# Fitting a helical minibinder to a phage head-to-tail stopper

The surface this binder covers is built around a helix of small and hydrophobic residues, with acidic side chains at one end and a mixed polar and nonpolar patch alongside. It belongs to the target, a head-to-tail stopper protein from unclassified Caudoviricetes. The 67-residue minibinder lays two helices across it.

Target sequence: MQRNDLEADVVGAALNGDKILVLADTRDVVRPIFETIADAFQGDDGKVMDGVTIRRQNGRERIELRNGSRITFGTVRRPDSLRGLIADRVYTPDGTKVEVLRILEAVTITSPTAATLLYGIRVEA

Starting binder sequence: MREEIEEFLADLEAFASFKARVAPMLEDYDERRGTVSEDSLDTFIEILEYKMEKLIRQLERILERAR

Modelled complex:
Amino acid sequence: MQRNDLEADVVGAALNGDKILVLADTRDVVRPIFETIADAFQGDDGKVMDGVTIRRQNGRERIELRNGSRITFGTVRRPDSLRGLIADRVYTPDGTKVEVLRILEAVTITSPTAATLLYGIRVEA
Amino acid sequence: MREEIEEFLADLEAFASFKARVAPMLEDYDERRGTVSEDSLDTFIEILEYKMEKLIRQLERILERAR
């Protein structure tokens, strides 16, 4: 999935109230993805839309919508940091290792909405 | 100049693709839940307006350089 398709998917899911986890291989890949998605909720002057909160703190990037949706970002390189998260949708790079996929399975199974969607997608630059 | 026009056209196509990809997701949600939230639709429209404003400014810069 190309970055523009990922942006649209994530924004659409957020508008539907989903809790979303977006993963990449490295911080250098996830940071531009976060900036692209965050930009969808901002004007040229940097003003954030009403009802949207953007946290830009490195390693703790988050976008929250008034409808209860949350978009969180991370890497597959720290799999223990993923345990205990809850998400309705997970976007993960192509070739994510089985041990990480098992953790992501648990992340989606514990969702209060009973979401079992787990997307493995290739993120392109 | 030509490169700037090509970039604008690519960004315009990305806008159209974004709209085409997100809109059905909201329609699918409505079918499963019976209605689209007005709040979700309002937010979607606002996102599109912000993207359009950015495209318009990009085009304005191109036109300013053309004489």

All structures and outcomes here are computed predictions, and none has been tested by experiment. Every replacement is made in the binder, and each round builds on the best design so far.

## Round 1: Tyr50Glu and Lys51Leu

Which is predicted to bind more strongly, the Tyr50Glu and Lys51Leu variant or the starting design?

Prediction: The starting design, by a wide margin. On the binder's second helix, Tyr50 rests against the target's Gln42, Gly43 and Met49, while Lys51 forms a salt bridge with target Glu7. The variant cannot be placed reliably. Removing a positive charge and adding a negative one probably suits this acidic region poorly.

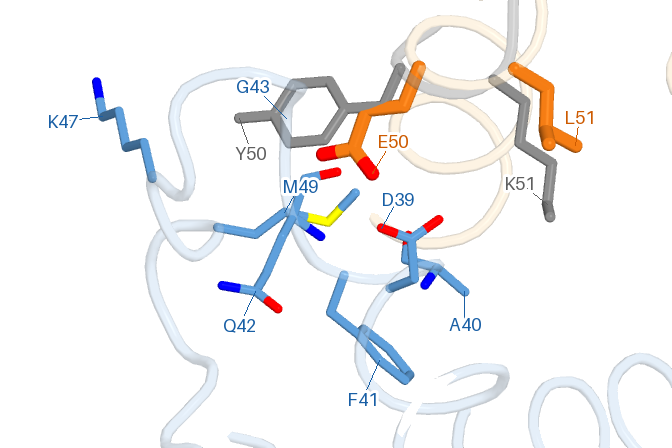
Tyr50Glu and Lys51Leu overlaid on the earlier pose, with old side chains gray, new ones orange, and target residues including Gln42, Gly43 and Met49 blue. Only one of the repeated predictions is pictured each time, with dashes for its possible hydrogen bonds; the text follows the consensus of the predictions, so the two can differ.

## Round 2: Phe18Arg and Arg21Asn

Do Phe18Arg and Arg21Asn improve predicted binding?

Prediction: No, it declines sharply. On the first helix, Phe18 covers the target's Glu7, Ala8 and Val11, and Arg21 contacts target Asp5 and Ala8 while pairing with Asp9. No dependable binding arrangement emerges for the variant. Arginine is likely a poor substitute for a ring on nonpolar surface, and asparagine cannot supply the salt bridge.

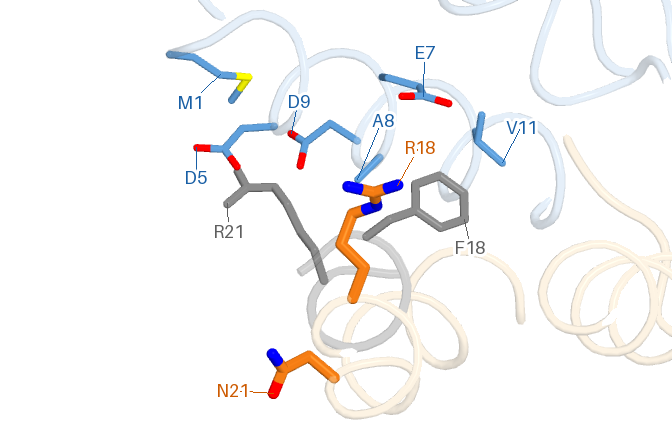
Phe18Arg and Arg21Asn overlaid on the earlier pose, near target Asp5, Ala8, Asp9 and Val11.

## Round 3: Ala14Arg, Phe18Val and Arg21Tyr

Would a variant with Ala14Arg, Phe18Val and Arg21Tyr outcompete the starting design?

Prediction: No, it is expected to lose heavily. Binder Ala14 has no lasting target contact to give up, but valine shrinks the nonpolar cover at position 18 and tyrosine removes the charge facing target Asp9. Those losses may explain the result, although the variant's placement is too uncertain to show new contacts.

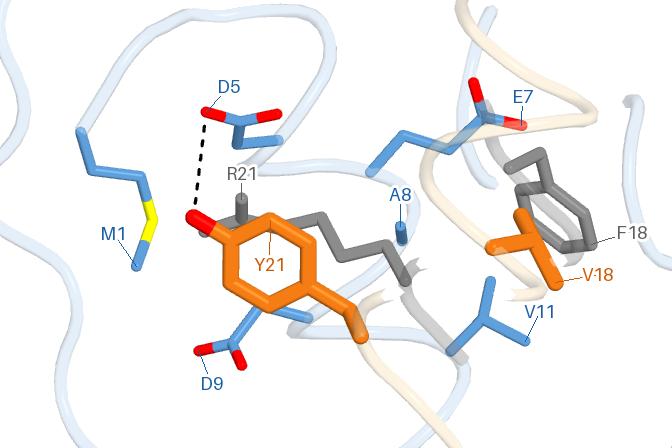
Phe18Val and Arg21Tyr beside target Asp5, Glu7, Ala8, Asp9 and Val11.

## Round 4: Tyr29Gln, Asp39Asn and Tyr50Asp

Do Tyr29Gln, Asp39Asn and Tyr50Asp strengthen or weaken the modelled complex?

Prediction: They weaken it greatly. Gln29 gains a hydrogen bond to the backbone of target Asn16, but Asn39 gives up a salt bridge with target Arg66. Asp50 bonds to the backbone of target Asp44 while bringing two negative charges together, and binder Lys54 loses its hydrogen bonds to the target backbone. These costs plausibly outweigh the gains.

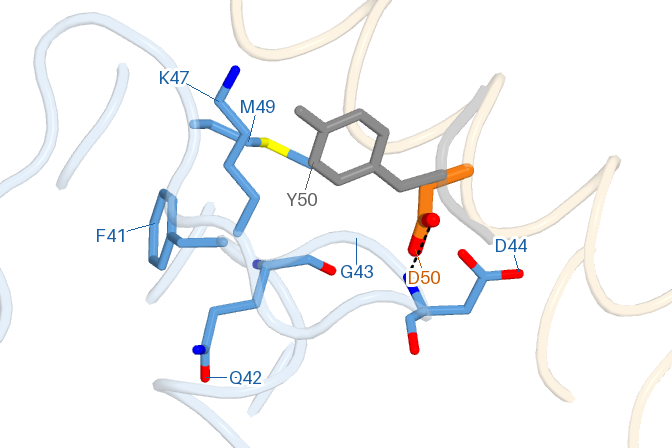
Tyr50Asp beside target Gln42, Gly43, Asp44 and Met49.

## Round 5: Arg21Ser, Asp39Glu and Tyr50Leu

Is the binder predicted to be worse after Arg21Ser, Asp39Glu and Tyr50Leu?

Prediction: No, it binds about the same. Glu39 preserves the salt bridge with target Arg66, and Leu50 still touches target Gln42 and Met49. Ser21 loses arginine's polar contacts and only grazes target Ala8, a loss that is either cheap or offset by the other replacements. The starting design remains the best design so far.

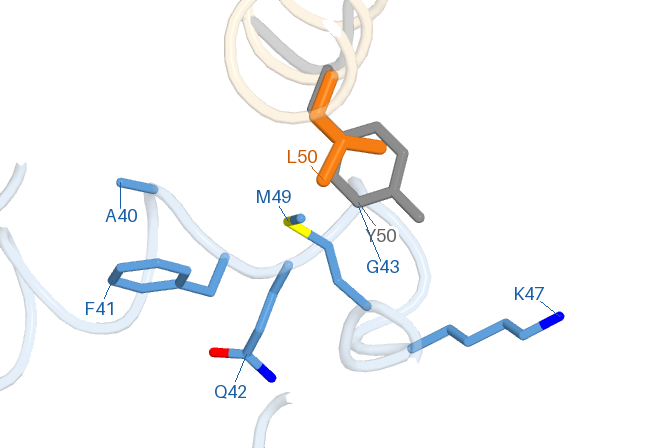
Tyr50Leu beside target Gln42, Gly43 and Met49.

## Round 6: Lys51Arg, Lys54Gln and Arg57Gln

Is the version with Lys51Arg, Lys54Gln and Arg57Gln expected to be a better binder?

Prediction: No, it is a far poorer one, with no trustworthy placement. Lys54 ordinarily pairs with the target's Asp39 and hydrogen-bonds to the backbone there and at Gln42, while Arg57 pairs with target Asp44. Position 51 stays positive, so the two neutral glutamines are the likelier cause.

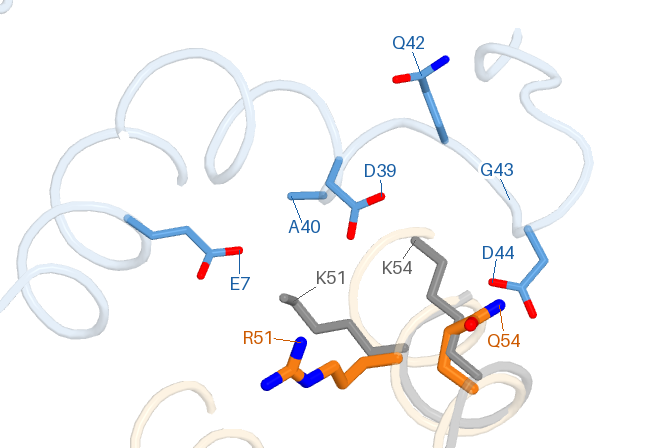
Lys51Arg and Lys54Gln overlaid on the earlier pose, near target Glu7, Asp39, Gln42 and Asp44.

## Round 7: Leu12Val and Pro24Arg

Which is predicted to bind more strongly, the Leu12Val and Pro24Arg variant or the starting design?

Prediction: The variant appears stronger. Neither first-helix position holds a steady contact with the target before or after, and binder Met25 loses a backbone hydrogen bond to target Asn16, so these contacts do not explain the gain. Removing a proline may let the helix settle better. Both replacements are carried forward in the best design so far.

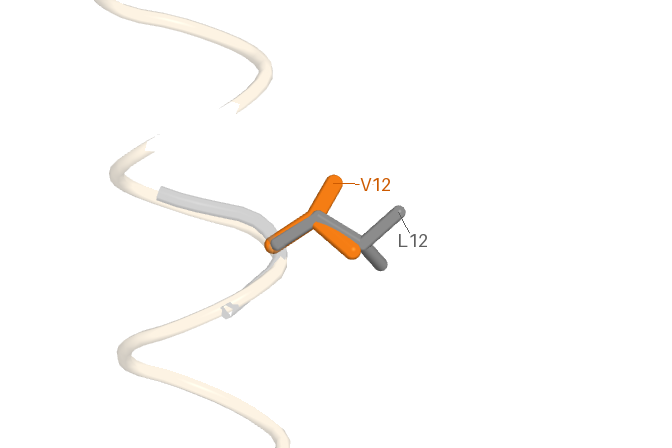
Leu12Val, with no target residue near enough to be drawn.

## Round 8: Asp39Glu and Phe44Val

Compared with the best design so far, do Asp39Glu and Phe44Val improve predicted binding?

Prediction: No, it declines steeply. On the second helix, position 39 still pairs with target Arg66 and position 44 still touches target Leu15, so the contacts offer no clear reason. Since Glu39 is tolerated alongside other replacements in round 5, suspicion falls on valine, which fills much less space than phenylalanine.

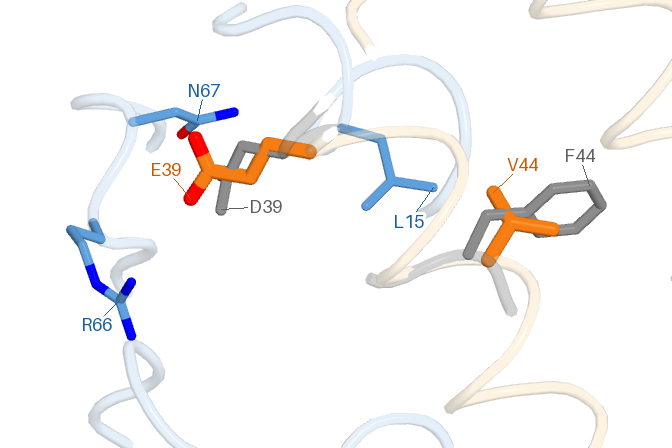
Asp39Glu and Phe44Val beside target Leu15, Arg66 and Asn67.

## Round 9: Tyr29Phe, Thr43Asp and Tyr50Leu

Would a variant with Tyr29Phe, Thr43Asp and Tyr50Leu outcompete the best design so far?

Prediction: Yes, plausibly it would. Where Thr43 touches target Leu15, Asp43 meets target Met49 and takes over the salt bridge to target Arg66 from binder Asp39. In the round 7 design, Tyr29 lies on the target's Ala13 and Asn16 and hydrogen-bonds to its Asp18 and Arg89; Phe29 keeps only the packing. Leu50 retains target Gln42 and Met49, and binder Ile47 gains target Leu15.

The relocated charge pair may allow a closer fit, though no single replacement can be credited. All three are carried forward.

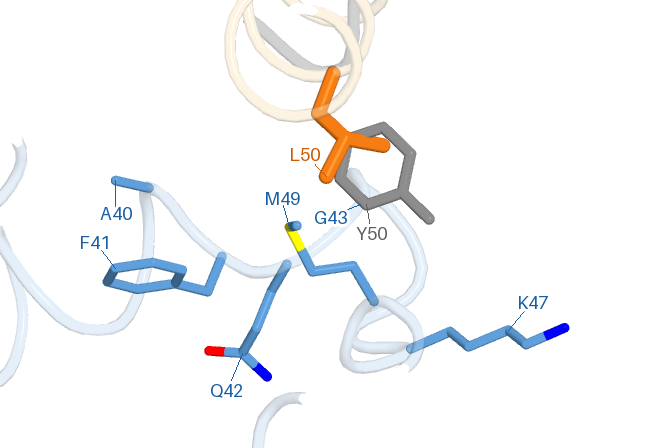
Tyr50Leu beside target Phe41, Gln42, Gly43 and Met49.

## Round 10: Arg33Leu, Ile47Trp and Lys54Tyr

Do Arg33Leu, Ile47Trp and Lys54Tyr strengthen or weaken the modelled complex?

Prediction: They weaken it severely, leaving the binder's position unresolved. Leucine cannot reproduce Arg33's salt bridge to target Asp18 or its hydrogen bond to target Thr113, and Tyr54 lacks the charge that pairs with target Asp39. Tryptophan may also be too large for Ile47's place among the target's Leu15, Phe41 and Met49.

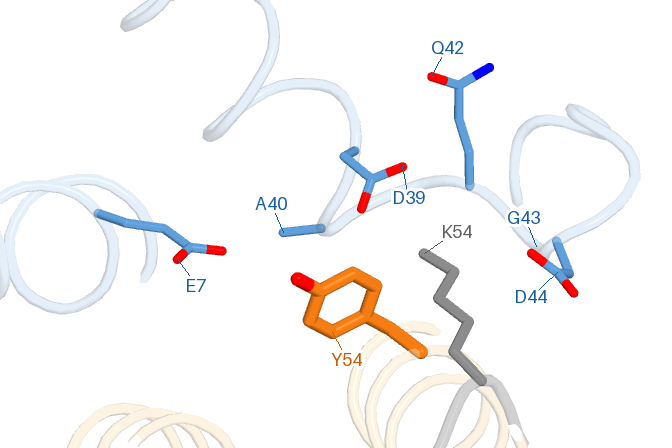
Lys54Tyr overlaid on the earlier pose, near target Asp39, Gln42, Gly43 and Asp44.

## Round 11: Met25Pro, Phe29Leu and Phe44Met

Is the binder predicted to be worse after Met25Pro, Phe29Leu and Phe44Met?

Prediction: Yes, it binds much worse. Met25 stretches over the target's Asp9, Gly12 and Ala13, whereas Pro25 makes no stable contact. Leu29 keeps target Asn16 but loses Ala13, and Met44 stays on target Leu15. This shallow stretch of target helix probably needs fuller cover, and proline may also distort the binder's helix.

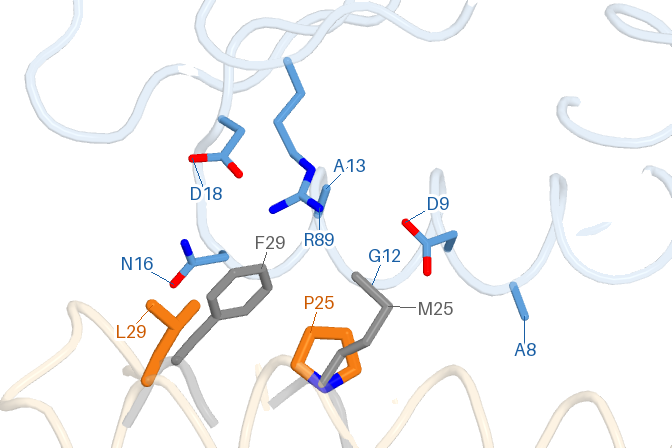
Met25Pro and Phe29Leu beside target Asp9, Gly12, Ala13 and Asn16.

## Round 12: Val22Tyr, Phe29Glu and Ile47Met

Is the version with Val22Tyr, Phe29Glu and Ile47Met expected to be a better binder?

Prediction: No, it is much poorer, and its new contacts cannot be read reliably. Val22 sits against target Ala8, where tyrosine may crowd the interface. Glu29 puts a charge where a ring covers target Ala13, and Met47 trades a branched side chain for a flexible one at the hydrophobic patch. Any of these could contribute.

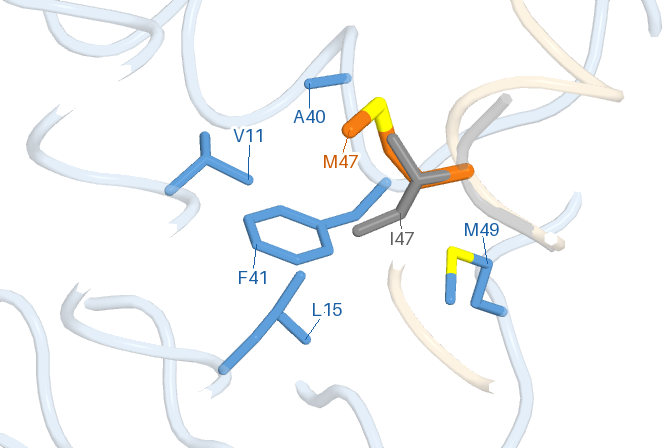
Ile47Met beside target Val11, Leu15, Phe41 and Met49.

## Round 13: Phe44Tyr and Leu50Gln

Which is predicted to bind more strongly, the Phe44Tyr and Leu50Gln variant or the best design so far?

Prediction: The best design so far. Gln50 keeps leucine's contacts and adds hydrogen bonds to the target backbone at Ala40, Gln42 and Gly43. Tyr44 stays against target Leu15, but binder Leu26 loses touch with it. Taking the new polar groups out of water may cost more than their bonds repay.

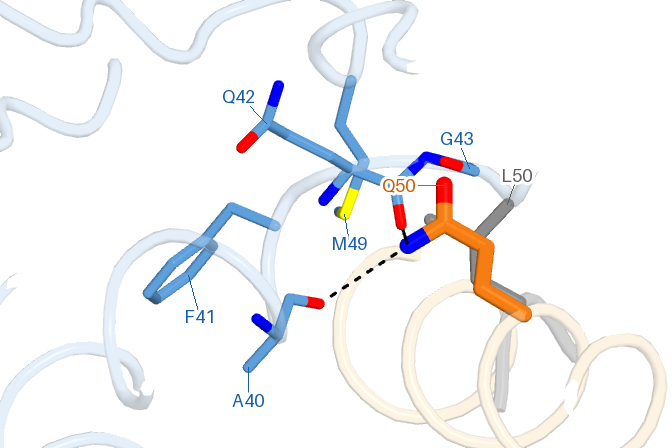
Leu50Gln beside target Ala40, Gln42, Gly43 and Met49.

## Round 14: Phe29Tyr, Arg33Ile and Leu50Phe

Do Phe29Tyr, Arg33Ile and Leu50Phe improve predicted binding?

Prediction: No, it declines. Phe50 extends its reach to target Phe41 and Gly43, and Tyr29 exchanges contact with target Ala13 for a hydrogen bond to the backbone of Asn16. However, Ile33 lets go of target Asp18 and Thr113, while binder Leu26 and Ser40 stop packing against target Leu15. The losses seem to matter more than the additions.

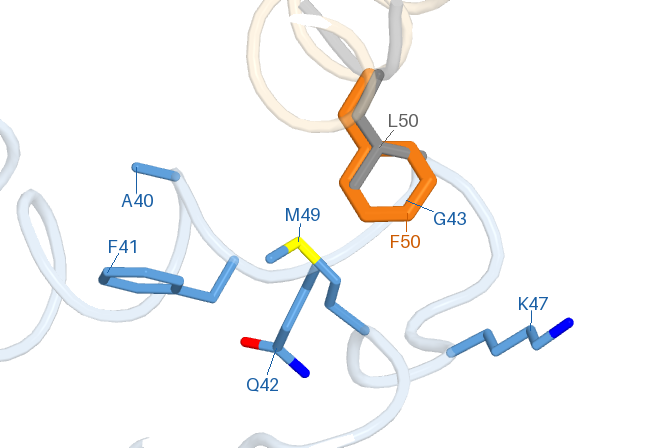
Leu50Phe beside target Phe41, Gln42, Gly43 and Met49.

## Round 15: Val22Trp, Leu26Asp and Arg33Val

Would a variant with Val22Trp, Leu26Asp and Arg33Val outcompete the best design so far?

Prediction: No, it is expected to lose by a long way. Trp22 lands on target Gly12 instead of Ala8, Asp26 leaves target Leu15, and Val33 holds neither target Asp18 nor Thr113. Binder Arg32 picks up the salt bridge to Asp18 but comes close to the target's positive Arg89. The first helix probably fits less well overall.

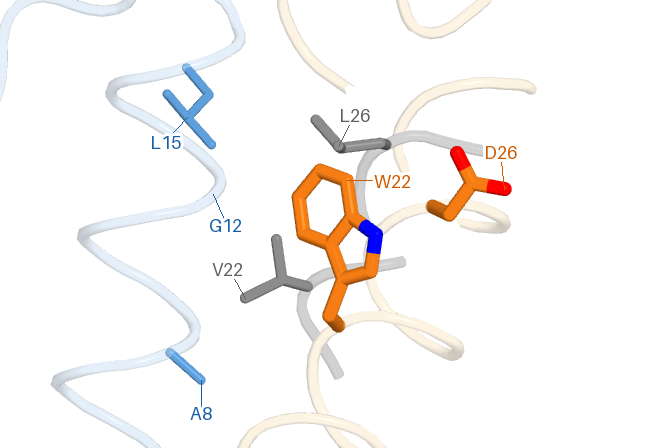
Val22Trp and Leu26Asp beside target Ala8, Gly12 and Leu15.

## Round 16: Leu50Met and Arg61Phe

Do Leu50Met and Arg61Phe strengthen or weaken the modelled complex?

Prediction: They weaken it. Met50 adds target Phe41 and Gly43 to leucine's contacts, while position 61, farther along the second helix, has no steady target contact in either form. Binder Asp43 loses its salt bridge with target Arg66, which may account for the decline, though either replacement could be responsible.

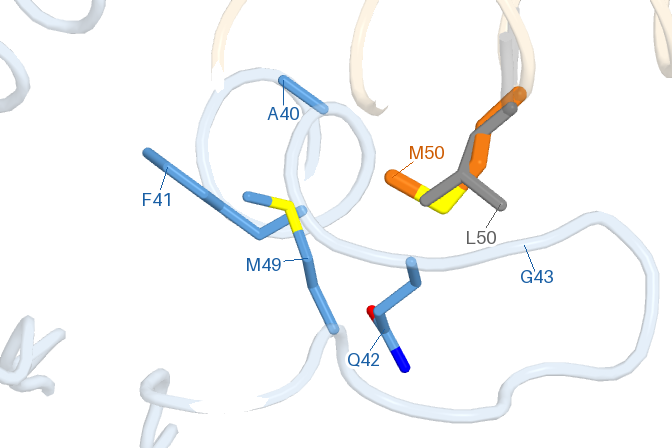
Leu50Met beside target Phe41, Gln42, Gly43 and Met49.

## Round 17: Arg21Val, Lys54Glu and Arg57Phe

Is the binder predicted to be worse after Arg21Val, Lys54Glu and Arg57Phe?

Prediction: Yes, far worse, and no convincing complex emerges. The replacements remove the positive partners of the target's Asp5, Asp9, Asp39 and Asp44. Glu54 also puts a negative charge where lysine sits between target acids, likely turning attraction into repulsion.

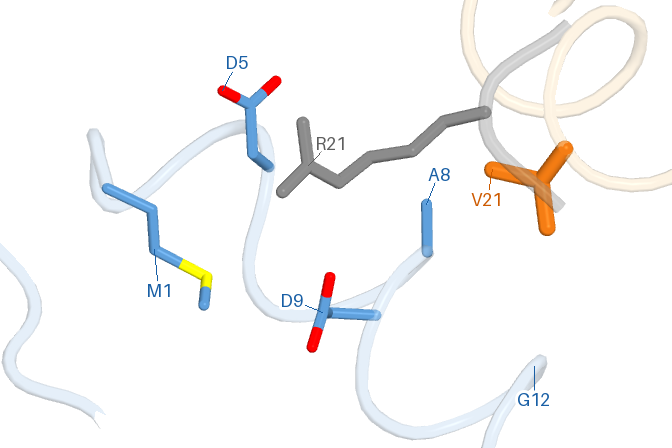
Arg21Val overlaid on the earlier pose, near target Asp5, Ala8 and Asp9.

## The best design overall

The round 9 design, carrying Leu12Val, Pro24Arg, Tyr29Phe, Thr43Asp and Tyr50Leu, is the best overall. It is predicted to bind far better than the starting design, and its interface is modelled with confidence.

Final binder sequence: MREEIEEFLADVEAFASFKARVARMLEDFDERRGTVSEDSLDDFIEILELKMEKLIRQLERILERAR

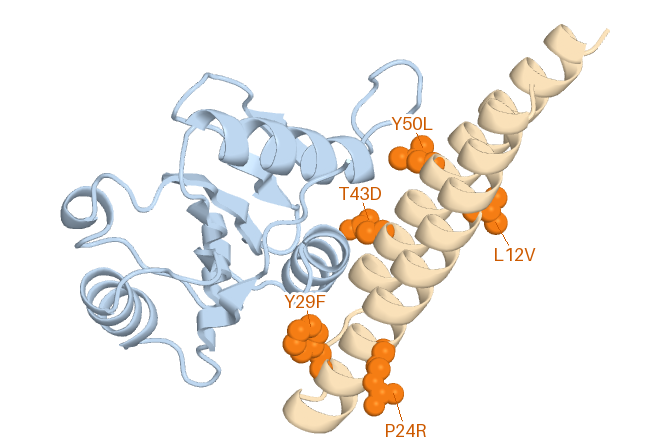
The whole final complex, with the target pale blue, the binder pale orange, and side chains that differ from the start as orange spheres.

## What this target wants from a binder

The predictions favor a hydrophobic center. On the binder's first helix, aromatic Phe18 and Phe29, compact Val22 and long Met25 cover the target helix. Binder Leu26, Phe44 and Ile47 gather around target Leu15, with Ile47 also reaching the target's Phe41 and Met49. Leucine appears sufficient at position 50, where variants that make more contacts do not come out ahead.

Around that center, they favor complementary charges: binder Arg33 facing target Asp18, Lys51 facing Glu7, Lys54 facing Asp39, Arg57 facing Asp44, and an acid such as Asp43 facing Arg66. Binder Arg21 pairs with target Asp5 and Asp9, although one variant does without it at no net predicted cost.

The predictions disfavor acids at binder positions 50 and 54, removal of the second helix's positive contacts, charged or much smaller residues in the hydrophobic center, bulky rings at 22 and 47, and proline in the middle of the first helix. Because every round combines replacements, these preferences are inferences from the overall pattern. Positions away from the interface also deserve attention, since one predicted gain comes from replacing residues that have no steady contact with the target.